The target is the bacterial co-chaperonin GroES.

Target sequence: MNLRPLHDRVIVKRLENETKTASGIVIPENAAEKPDQGEVLAVGPGKKNDKGEVIALNVKVGDRVLFGKYSGQTVKVHGDELLVMKEDDLFAVVEK

Starting antibody Fv, numbered sequentially along each chain: VH: QITLKESGPTLVKPTQTLTLTCTVSGFSLTSYEIHWIRQPPGKALEWLGVIYLSGTTKYNAAFMSRLTITKDNSKNQVVLTMNNMDPVDTATYYCARLDLITAVLDYWGQGTLVTVSS VL: DIQMTQSPSSLSASVGDRVTITCKASQDIGDDLAWYQQKPGKAPKLLIYDASTRFTGVPDRFSGSGYGTDFTFTISSLQPEDIATYFCQQKEKLPPTFGQGTKLEIK

A model of the two together, with the target as the first chain:
Amino acid sequence: MNLRPLHDRVIVKRLENETKTASGIVIPENAAEKPDQGEVLAVGPGKKNDKGEVIALNVKVGDRVLFGKYSGQTVKVHGDELLVMKEDDLFAVVEK
Amino acid sequence: QITLKESGPTLVKPTQTLTLTCTVSGFSLTSYEIHWIRQPPGKALEWLGVIYLSGTTKYNAAFMSRLTITKDNSKNQVVLTMNNMDPVDTATYYCARLDLITAVLDYWGQGTLVTVSS
Amino acid sequence: DIQMTQSPSSLSASVGDRVTITCKASQDIGDDLAWYQQKPGKAPKLLIYDASTRFTGVPDRFSGSGYGTDFTFTISSLQPEDIATYFCQQKEKLPPTFGQGTKLEIK
Repeated sequence: MNLRPLHDRVIVKRLENETKTASGIVIPENAAEKPDQGEVLAVGPGKKNDKGEVIALNVKVGDRVLFGKYSGQTVKVHGDELLVMKEDDLFAVVEK
Repeated sequence: QITLKESGPTLVKPTQTLTLTCTVSGFSLTSYEIHWIRQPPGKALEWLGVIYLSGTTKYNAAFMSRLTITKDNSKNQVVLTMNNMDPVDTATYYCARLDLITAVLDYWGQGTLVTVSS
Repeated sequence: DIQMTQSPSSLSASVGDRVTITCKASQDIGDDLAWYQQKPGKAPKLLIYDASTRFTGVPDRFSGSGYGTDFTFTISSLQPEDIATYFCQQKEKLPPTFGQGTKLEIK
């Protein structure tokens, strides 16, 4: 069973921290600075604006994202630990 | 210049509700979490809770039934509300920001002493 | 919750002395440890994070080391302005927890 996030929520699987991308670009410059990372597994449909229009999320399934160490709520699904987070708690997408 | 400043009453009576406001400057509440920490006289610091970028919160289990943290990003304000105050809640209350990359509380407010007594 | 045990609780030293403070965690926290300075009536100030990394603007005389459960904070040559209480904090998990503090005085 997969989670279907509502509104502006995303489902994230936490990944092991890396200091470089596949191209060798260093995301954080300081070896001691290791922001938490994850892969987006599912995205919600978005938030409604004042006119009732749904504004879609900026992240997409497959994106590698950065977030605060303590952010999100952990849930277990079929033995996997996943994070349920709001998009606003993601602060960057890692570009290849 | 990065600053945080706690404001609110310095004396409350038992059973009353404490409301403290943290006013921030030099950074955006959309970029940093704000944590609340207190220090009872002569004792170690105790973490109370956090409000995230999104406005969601987590609280210390010891206080979560009495504690609410909210914020207004446009006013640069984070508000701590603590219900049913008791003399044991006498402490200096601090707000501090968390750097998301390093996960450190890098800047703290000066603190405000709140005394709970009849 | 992870307990942080700090020693000594107070310390008296002379200007120019090397000062060492220790902090022990009740479980493995890797390098997720920070050190703060707090002067009387003032806000806590971050000095060291990730056990050994100095925060911006912190003088070289302040240093930290350790990994796992045992951590050390050092002032290599004590200055008069270093009178303060120093405390550690684990940042491995919520709730973040703090040492009791070490009150540092100058003889």

Every structure and binding effect described here is computed rather than measured.

## Step 1

Q: Heavy-chain Lys58 hydrogen-bonds to the backbone of target Tyr70 and Gly72, and heavy-chain Ile101 rests against target Phe91. What does Lys58Val + Ile101Leu do?

A: Predicted binding is much weaker, so the starting design remains the baseline. No reliable pose emerges, leaving the new contacts and each mutation's share unknown.

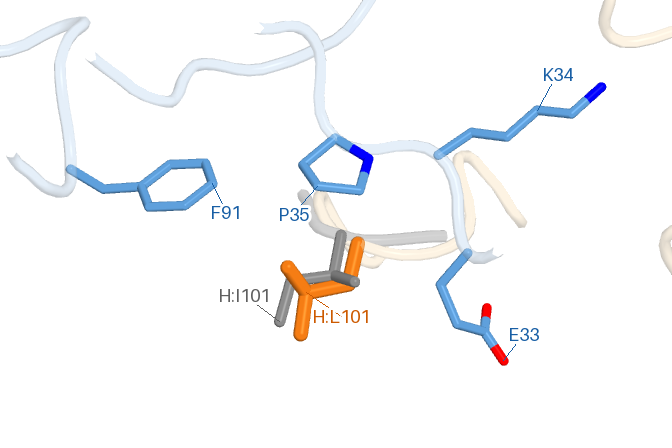
Heavy-chain Ile101Leu near target Pro35 and Phe91, with the old side chain gray, the new one orange and target residues blue. Only one of the repeated predictions is pictured each time, with dashes for its possible hydrogen bonds; only those that persist from model to model count as bonds in the text.

## Step 2

Q: Heavy-chain Ala103 touches target Lys69, which forms a salt bridge with light-chain Asp32. How does heavy-chain Ala103Ser + light-chain Asp32Glu fare?

A: The pair strengthens predicted binding and becomes the baseline. Serine keeps the Lys69 contact, while glutamate only grazes that lysine. With the salt bridge gone, the contacts do not explain the gain.

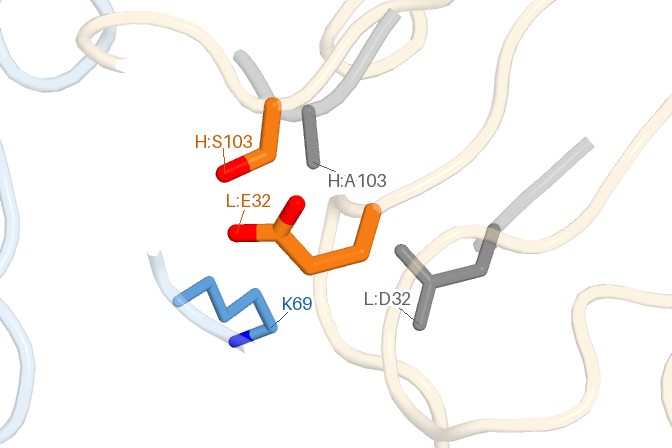
Heavy-chain Ala103Ser + light-chain Asp32Glu around target Lys69.

## Step 3

Q: Heavy-chain Ser103 lies against target Lys69, while light-chain framework residue Tyr49 has no consistent target contact. What follows from Ser103Thr + Tyr49Val?

A: Predicted binding is weaker, and the baseline stands. Threonine touches target Lys69 and Tyr70, and valine finds no steady partner. The extra methyl may crowd the site, or the lost ring may have supported nearby loops.

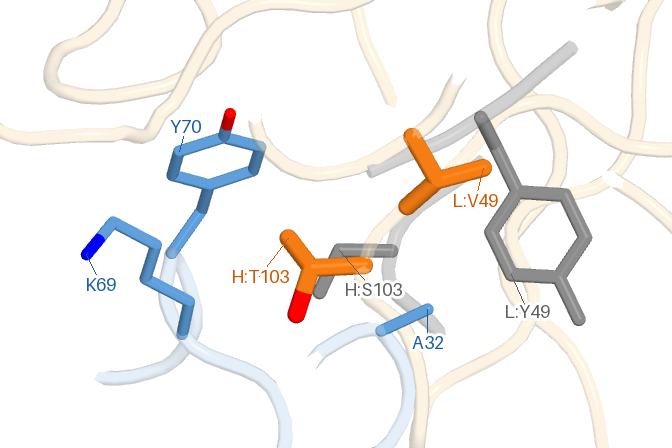
Heavy-chain Ser103Thr + light-chain Tyr49Val with target Ala32, Lys69 and Tyr70.

## Step 4

Q: Heavy-chain Lys58 hydrogen-bonds to the target backbone at Tyr70 and Gly72. What happens with Lys58His alone?

A: Predicted binding is about the same, and lysine stays. Histidine makes no lasting target contact, so those bonds appear dispensable. Their loss alone probably does not explain step 1.

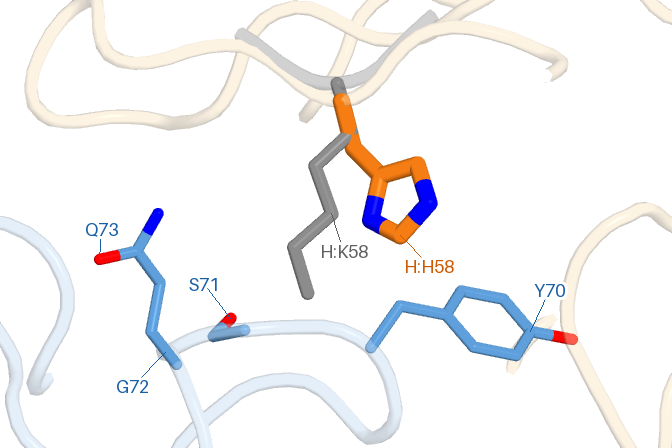
Heavy-chain Lys58His beside target Tyr70 through Gln73.

## Step 5

Q: Heavy-chain Thr56, in CDR-H2, packs against target Lys86, and light-chain Lys93 brushes target Tyr70. What is the effect of Thr56Asp + Lys93Glu?

A: Predicted binding is stronger, and both mutations carry forward. Aspartate keeps the packing and adds a salt bridge to Lys86, despite lying near the negative target Asp89. Glutamate only brushes Tyr70. The bridge is a plausible cause, though neither mutation is tested alone.

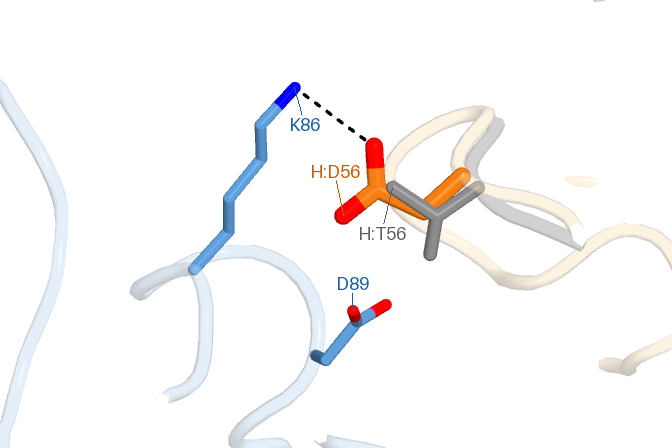
Heavy-chain Thr56Asp with target Lys86 and Asp89.

## Step 6

Q: Heavy-chain Ser103 contacts target Lys69, which light-chain Glu32 scarcely reaches. What does Ser103Glu + Glu32Arg do?

A: It leaves predicted binding much weaker and is dropped. The complex cannot be modelled with confidence. Arginine may repel Lys69, and glutamate may be too long for the space serine occupies.

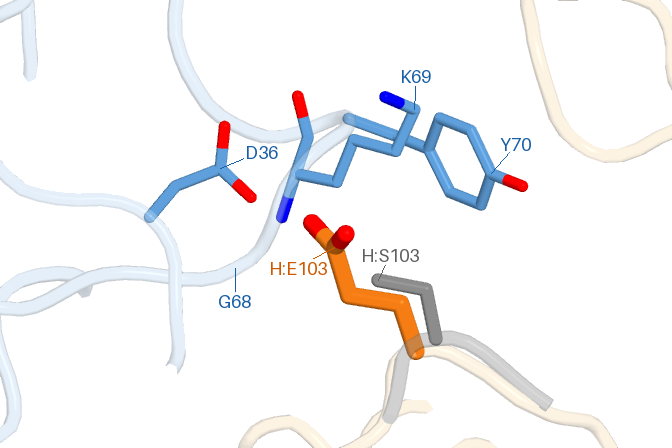
Heavy-chain Ser103Glu, overlaid on the earlier pose, near target Asp36, Lys69 and Tyr70.

## Step 7

Q: Light-chain Glu32, in CDR-L1, makes only glancing contact with target Lys69. Does removing its charge through Glu32Gln matter?

A: Predicted binding is essentially unchanged, so the baseline keeps glutamate. Glutamine hydrogen-bonds to Lys69, and a negative charge seems unnecessary here.

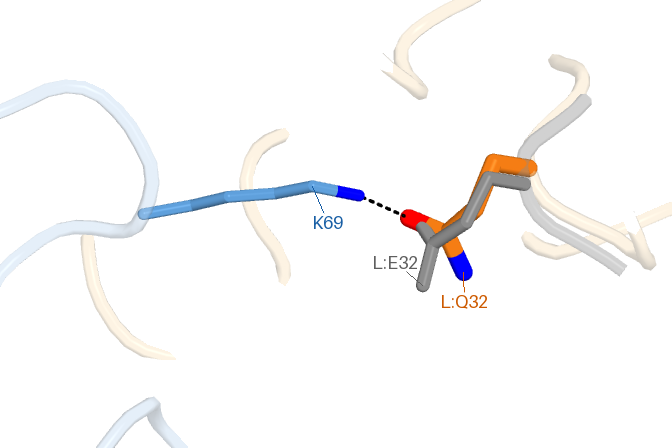
Light-chain Glu32Gln beside target Lys69.

## Step 8

Q: Light-chain Pro96, in CDR-L3, makes no regular contact with the target. How does Pro96Leu compare?

A: Stronger predicted binding makes this the new baseline. Leucine reaches target Tyr70, which heavy-chain Leu98 and light-chain Leu94 also touch. It probably fills out a hydrophobic pocket around the ring.

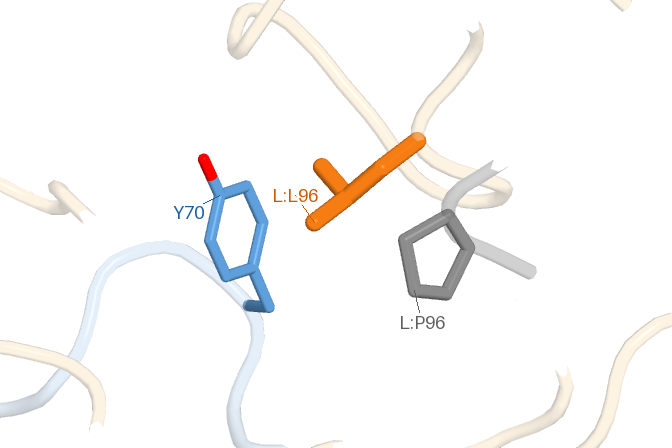
Light-chain Pro96Leu beside target Tyr70.

## Step 9

Q: Heavy-chain Ser54 touches target Lys86 and hydrogen-bonds to target Asp89 through backbone and side chain. Heavy-chain Leu100 lies against target Phe91. What comes of Ser54Val + Leu100Asp?

A: Predicted binding is far weaker, and neither mutation is kept. There is no dependable pose to inspect. Valine lacks serine's hydroxyl, and aspartate would put a charge beside a hydrophobic ring, so either could be responsible.

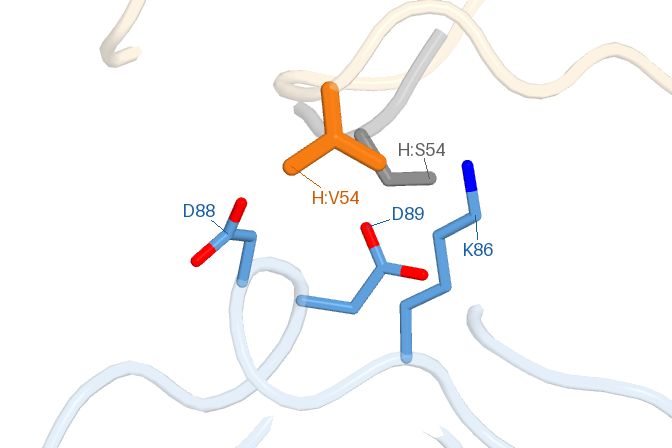
Heavy-chain Ser54Val near target Lys86, Asp88 and Asp89.

## Step 10

Q: Heavy-chain Glu33 grazes target Tyr70, while light-chain Leu96 packs against it. What does Glu33Met + Leu96Phe do?

A: The baseline stays, as predicted binding is much weaker. Methionine skims target Ser71, phenylalanine still meets Tyr70, and heavy-chain Ser103 loses contact with target Lys69. The bulkier ring may displace this target loop, though removing glutamate could also contribute.

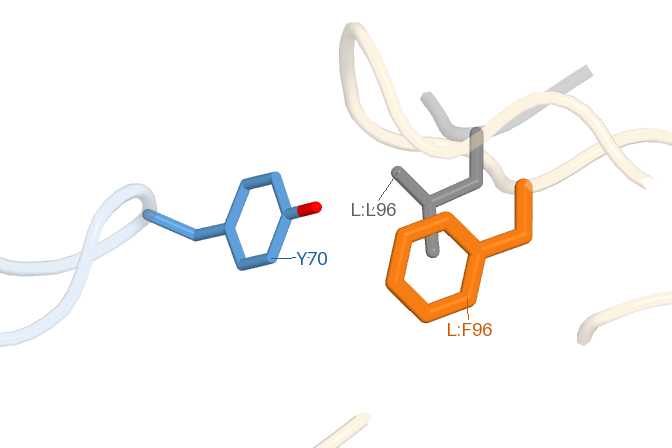
Light-chain Leu96Phe next to target Tyr70.

## Step 11

Q: Light-chain Leu94, in CDR-L3, also sits against target Tyr70. What is the result of Leu94Phe?

A: Predicted binding weakens, so leucine remains. Phenylalanine keeps the contact, but heavy-chain Lys58 loses its bond to the Tyr70 backbone and heavy-chain Leu100 now touches target Gly68. These shifts suggest that the larger side chain nudges the loop into a poorer fit.

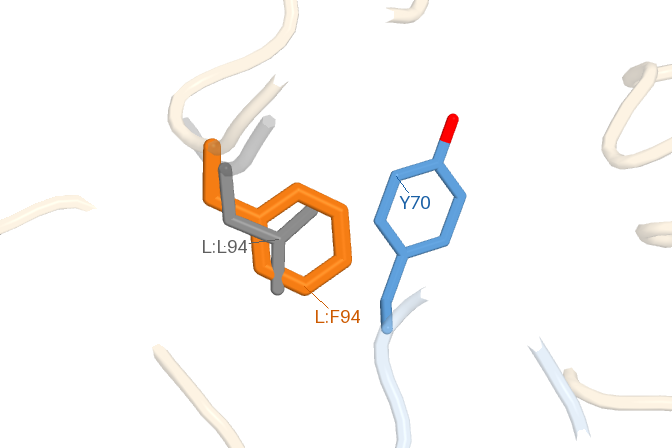
Light-chain Leu94Phe next to target Tyr70.

## Step 12

Q: The backbone of heavy-chain Leu53 hydrogen-bonds to target Asp89, and heavy-chain Leu98 contacts target Tyr70. How does Leu53His + Leu98Trp fare?

A: Predicted binding is much weaker, and the pair is discarded. No trustworthy pose results. A backbone bond can survive a side-chain swap, so crowding of Tyr70 by tryptophan seems the likelier cause, though this is unproven.

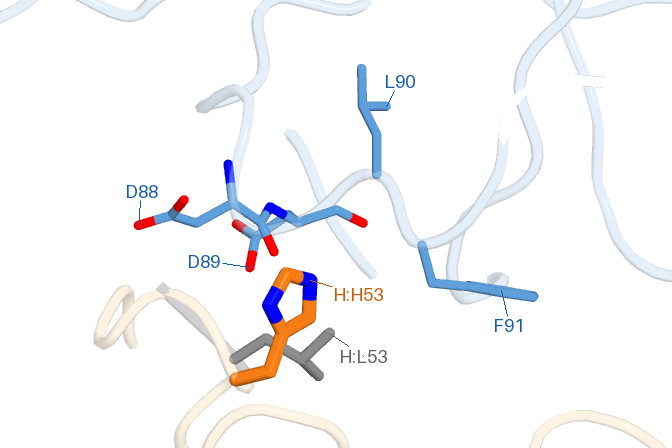
Heavy-chain Leu53His, overlaid on the earlier pose, near target Asp88 through Phe91.

## Step 13

Q: Heavy-chain Glu33, in CDR-H1, only just reaches target Tyr70. What happens with Glu33Asn?

A: Predicted binding is weaker, and glutamate is retained. Asparagine brushes target Ser71, and heavy-chain Leu100 gains contact with target Gly68. These small changes explain little, though glutamate's charge may help organize the site.

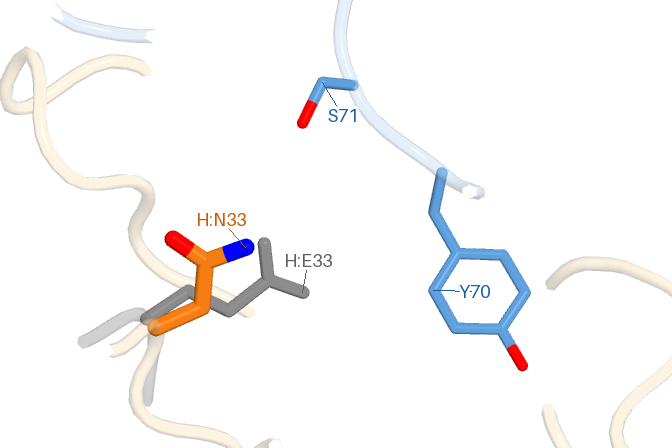
Heavy-chain Glu33Asn with target Tyr70 and Ser71.

## Step 14

Q: Heavy-chain Tyr52, in CDR-H2, packs against target Tyr70 and Ser71 and hydrogen-bonds to the Tyr70 backbone. What does Tyr52Phe do?

A: It gives stronger predicted binding and joins the baseline. Phenylalanine loses the hydrogen bond but keeps the packing, and heavy-chain Ser54 now also touches target Asp88. Perhaps the hydroxyl cost more to bury than its bond repaid, or its removal lets the loop settle closer.

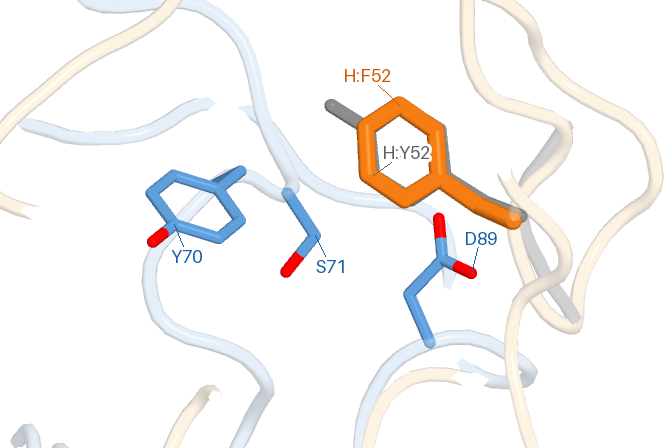
Heavy-chain Tyr52Phe with target Tyr70, Ser71 and Asp89.

## Step 15

Q: Heavy-chain Phe52 rests on target Tyr70 and Ser71. Heavy-chain Ser54 touches target Lys86 and Asp88 and hydrogen-bonds to Asp89. What follows from Phe52Trp + Ser54Tyr?

A: Predicted binding becomes far weaker, leaving the baseline in place. The antibody has no convincing placement on the target. Enlarging both side chains may overfill the site, particularly where the small serine sat.

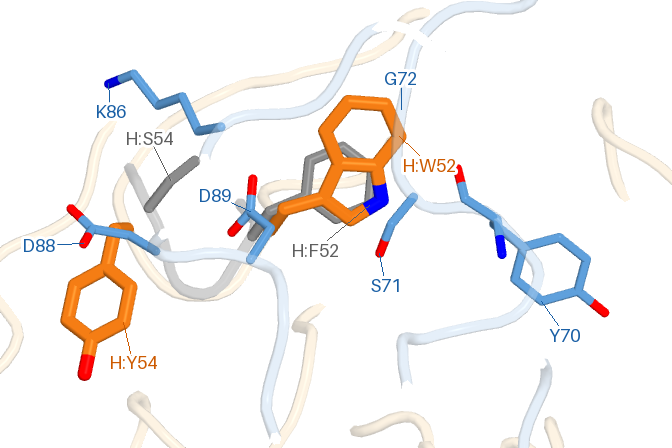
Heavy-chain Phe52Trp + Ser54Tyr near target Tyr70, Ser71, Lys86 and Asp89.

## Step 16

Q: Heavy-chain Phe52 contacts target Tyr70 and Ser71, while light-chain Thr53 has no stable target partner. How does heavy-chain Phe52Trp + light-chain Thr53Trp compare?

A: Predicted binding is weaker, and neither is adopted. Heavy-chain Trp52 hydrogen-bonds to the target Tyr70 backbone and packs along Tyr70 through Gln73, while light-chain Trp53 meets target Asn30. Heavy-chain Lys58 loses its bonds to the target backbone, so the added contacts may come with a distorted fit. The milder loss hints that Ser54Tyr contributed in step 15.

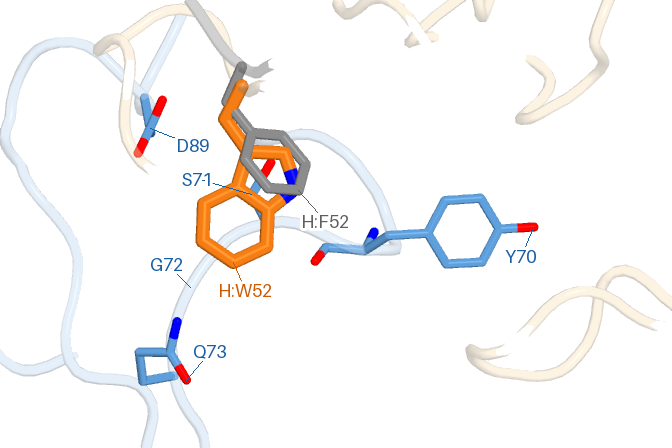
Heavy-chain Phe52Trp with target Tyr70 through Gln73 and Asp89.

## The final design

The best design is the baseline from step 14, with much stronger predicted binding than the start and a confidently modelled interface. It carries heavy-chain Tyr52Phe + Thr56Asp + Ala103Ser and light-chain Asp32Glu + Lys93Glu + Pro96Leu.

Final sequence: VH: QITLKESGPTLVKPTQTLTLTCTVSGFSLTSYEIHWIRQPPGKALEWLGVIFLSGDTKYNAAFMSRLTITKDNSKNQVVLTMNNMDPVDTATYYCARLDLITSVLDYWGQGTLVTVSS VL: DIQMTQSPSSLSASVGDRVTITCKASQDIGDELAWYQQKPGKAPKLLIYDASTRFTGVPDRFSGSGYGTDFTFTISSLQPEDIATYFCQQKEELPLTFGQGTKLEIK

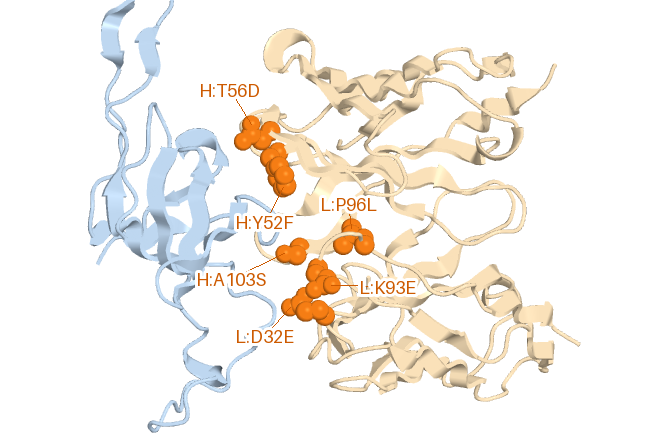
The final complex, with the target pale blue, the binder pale orange and side chains that differ from the start as orange spheres.

## What GroES wants from a binder

The predictions favor a snug hydrophobic pocket around target Tyr70, built from heavy-chain Phe52 and Leu98 and light-chain Leu94 and Leu96. Phe52 and Leu96 have the clearest support, since each strengthens predicted binding as a single mutation. Nearby, heavy-chain Leu100 and Ile101 offer nonpolar surfaces to target Phe91 and Pro35, respectively.

Around this core, the favored design pairs acids with lysines: heavy-chain Asp56 with target Lys86, and light-chain Glu92, never varied, with target Lys69. It places small polar residues at close approaches, with heavy-chain Ser54 at target Asp89 and heavy-chain Ser103 at target Lys69 and Tyr70. Light-chain position 32 accepts glutamate or glutamine, and heavy-chain position 58 accepts lysine or histidine.

The predictions disfavor larger aromatic rings around target Tyr70 and the tested replacements of heavy-chain Glu33. Less certainly, because the evidence comes from paired mutations, they also disfavor enlarging either serine, charging heavy-chain position 100 or placing arginine at light-chain position 32. Overall, they reward a close fit more consistently than added bulk or extra hydrogen bonds.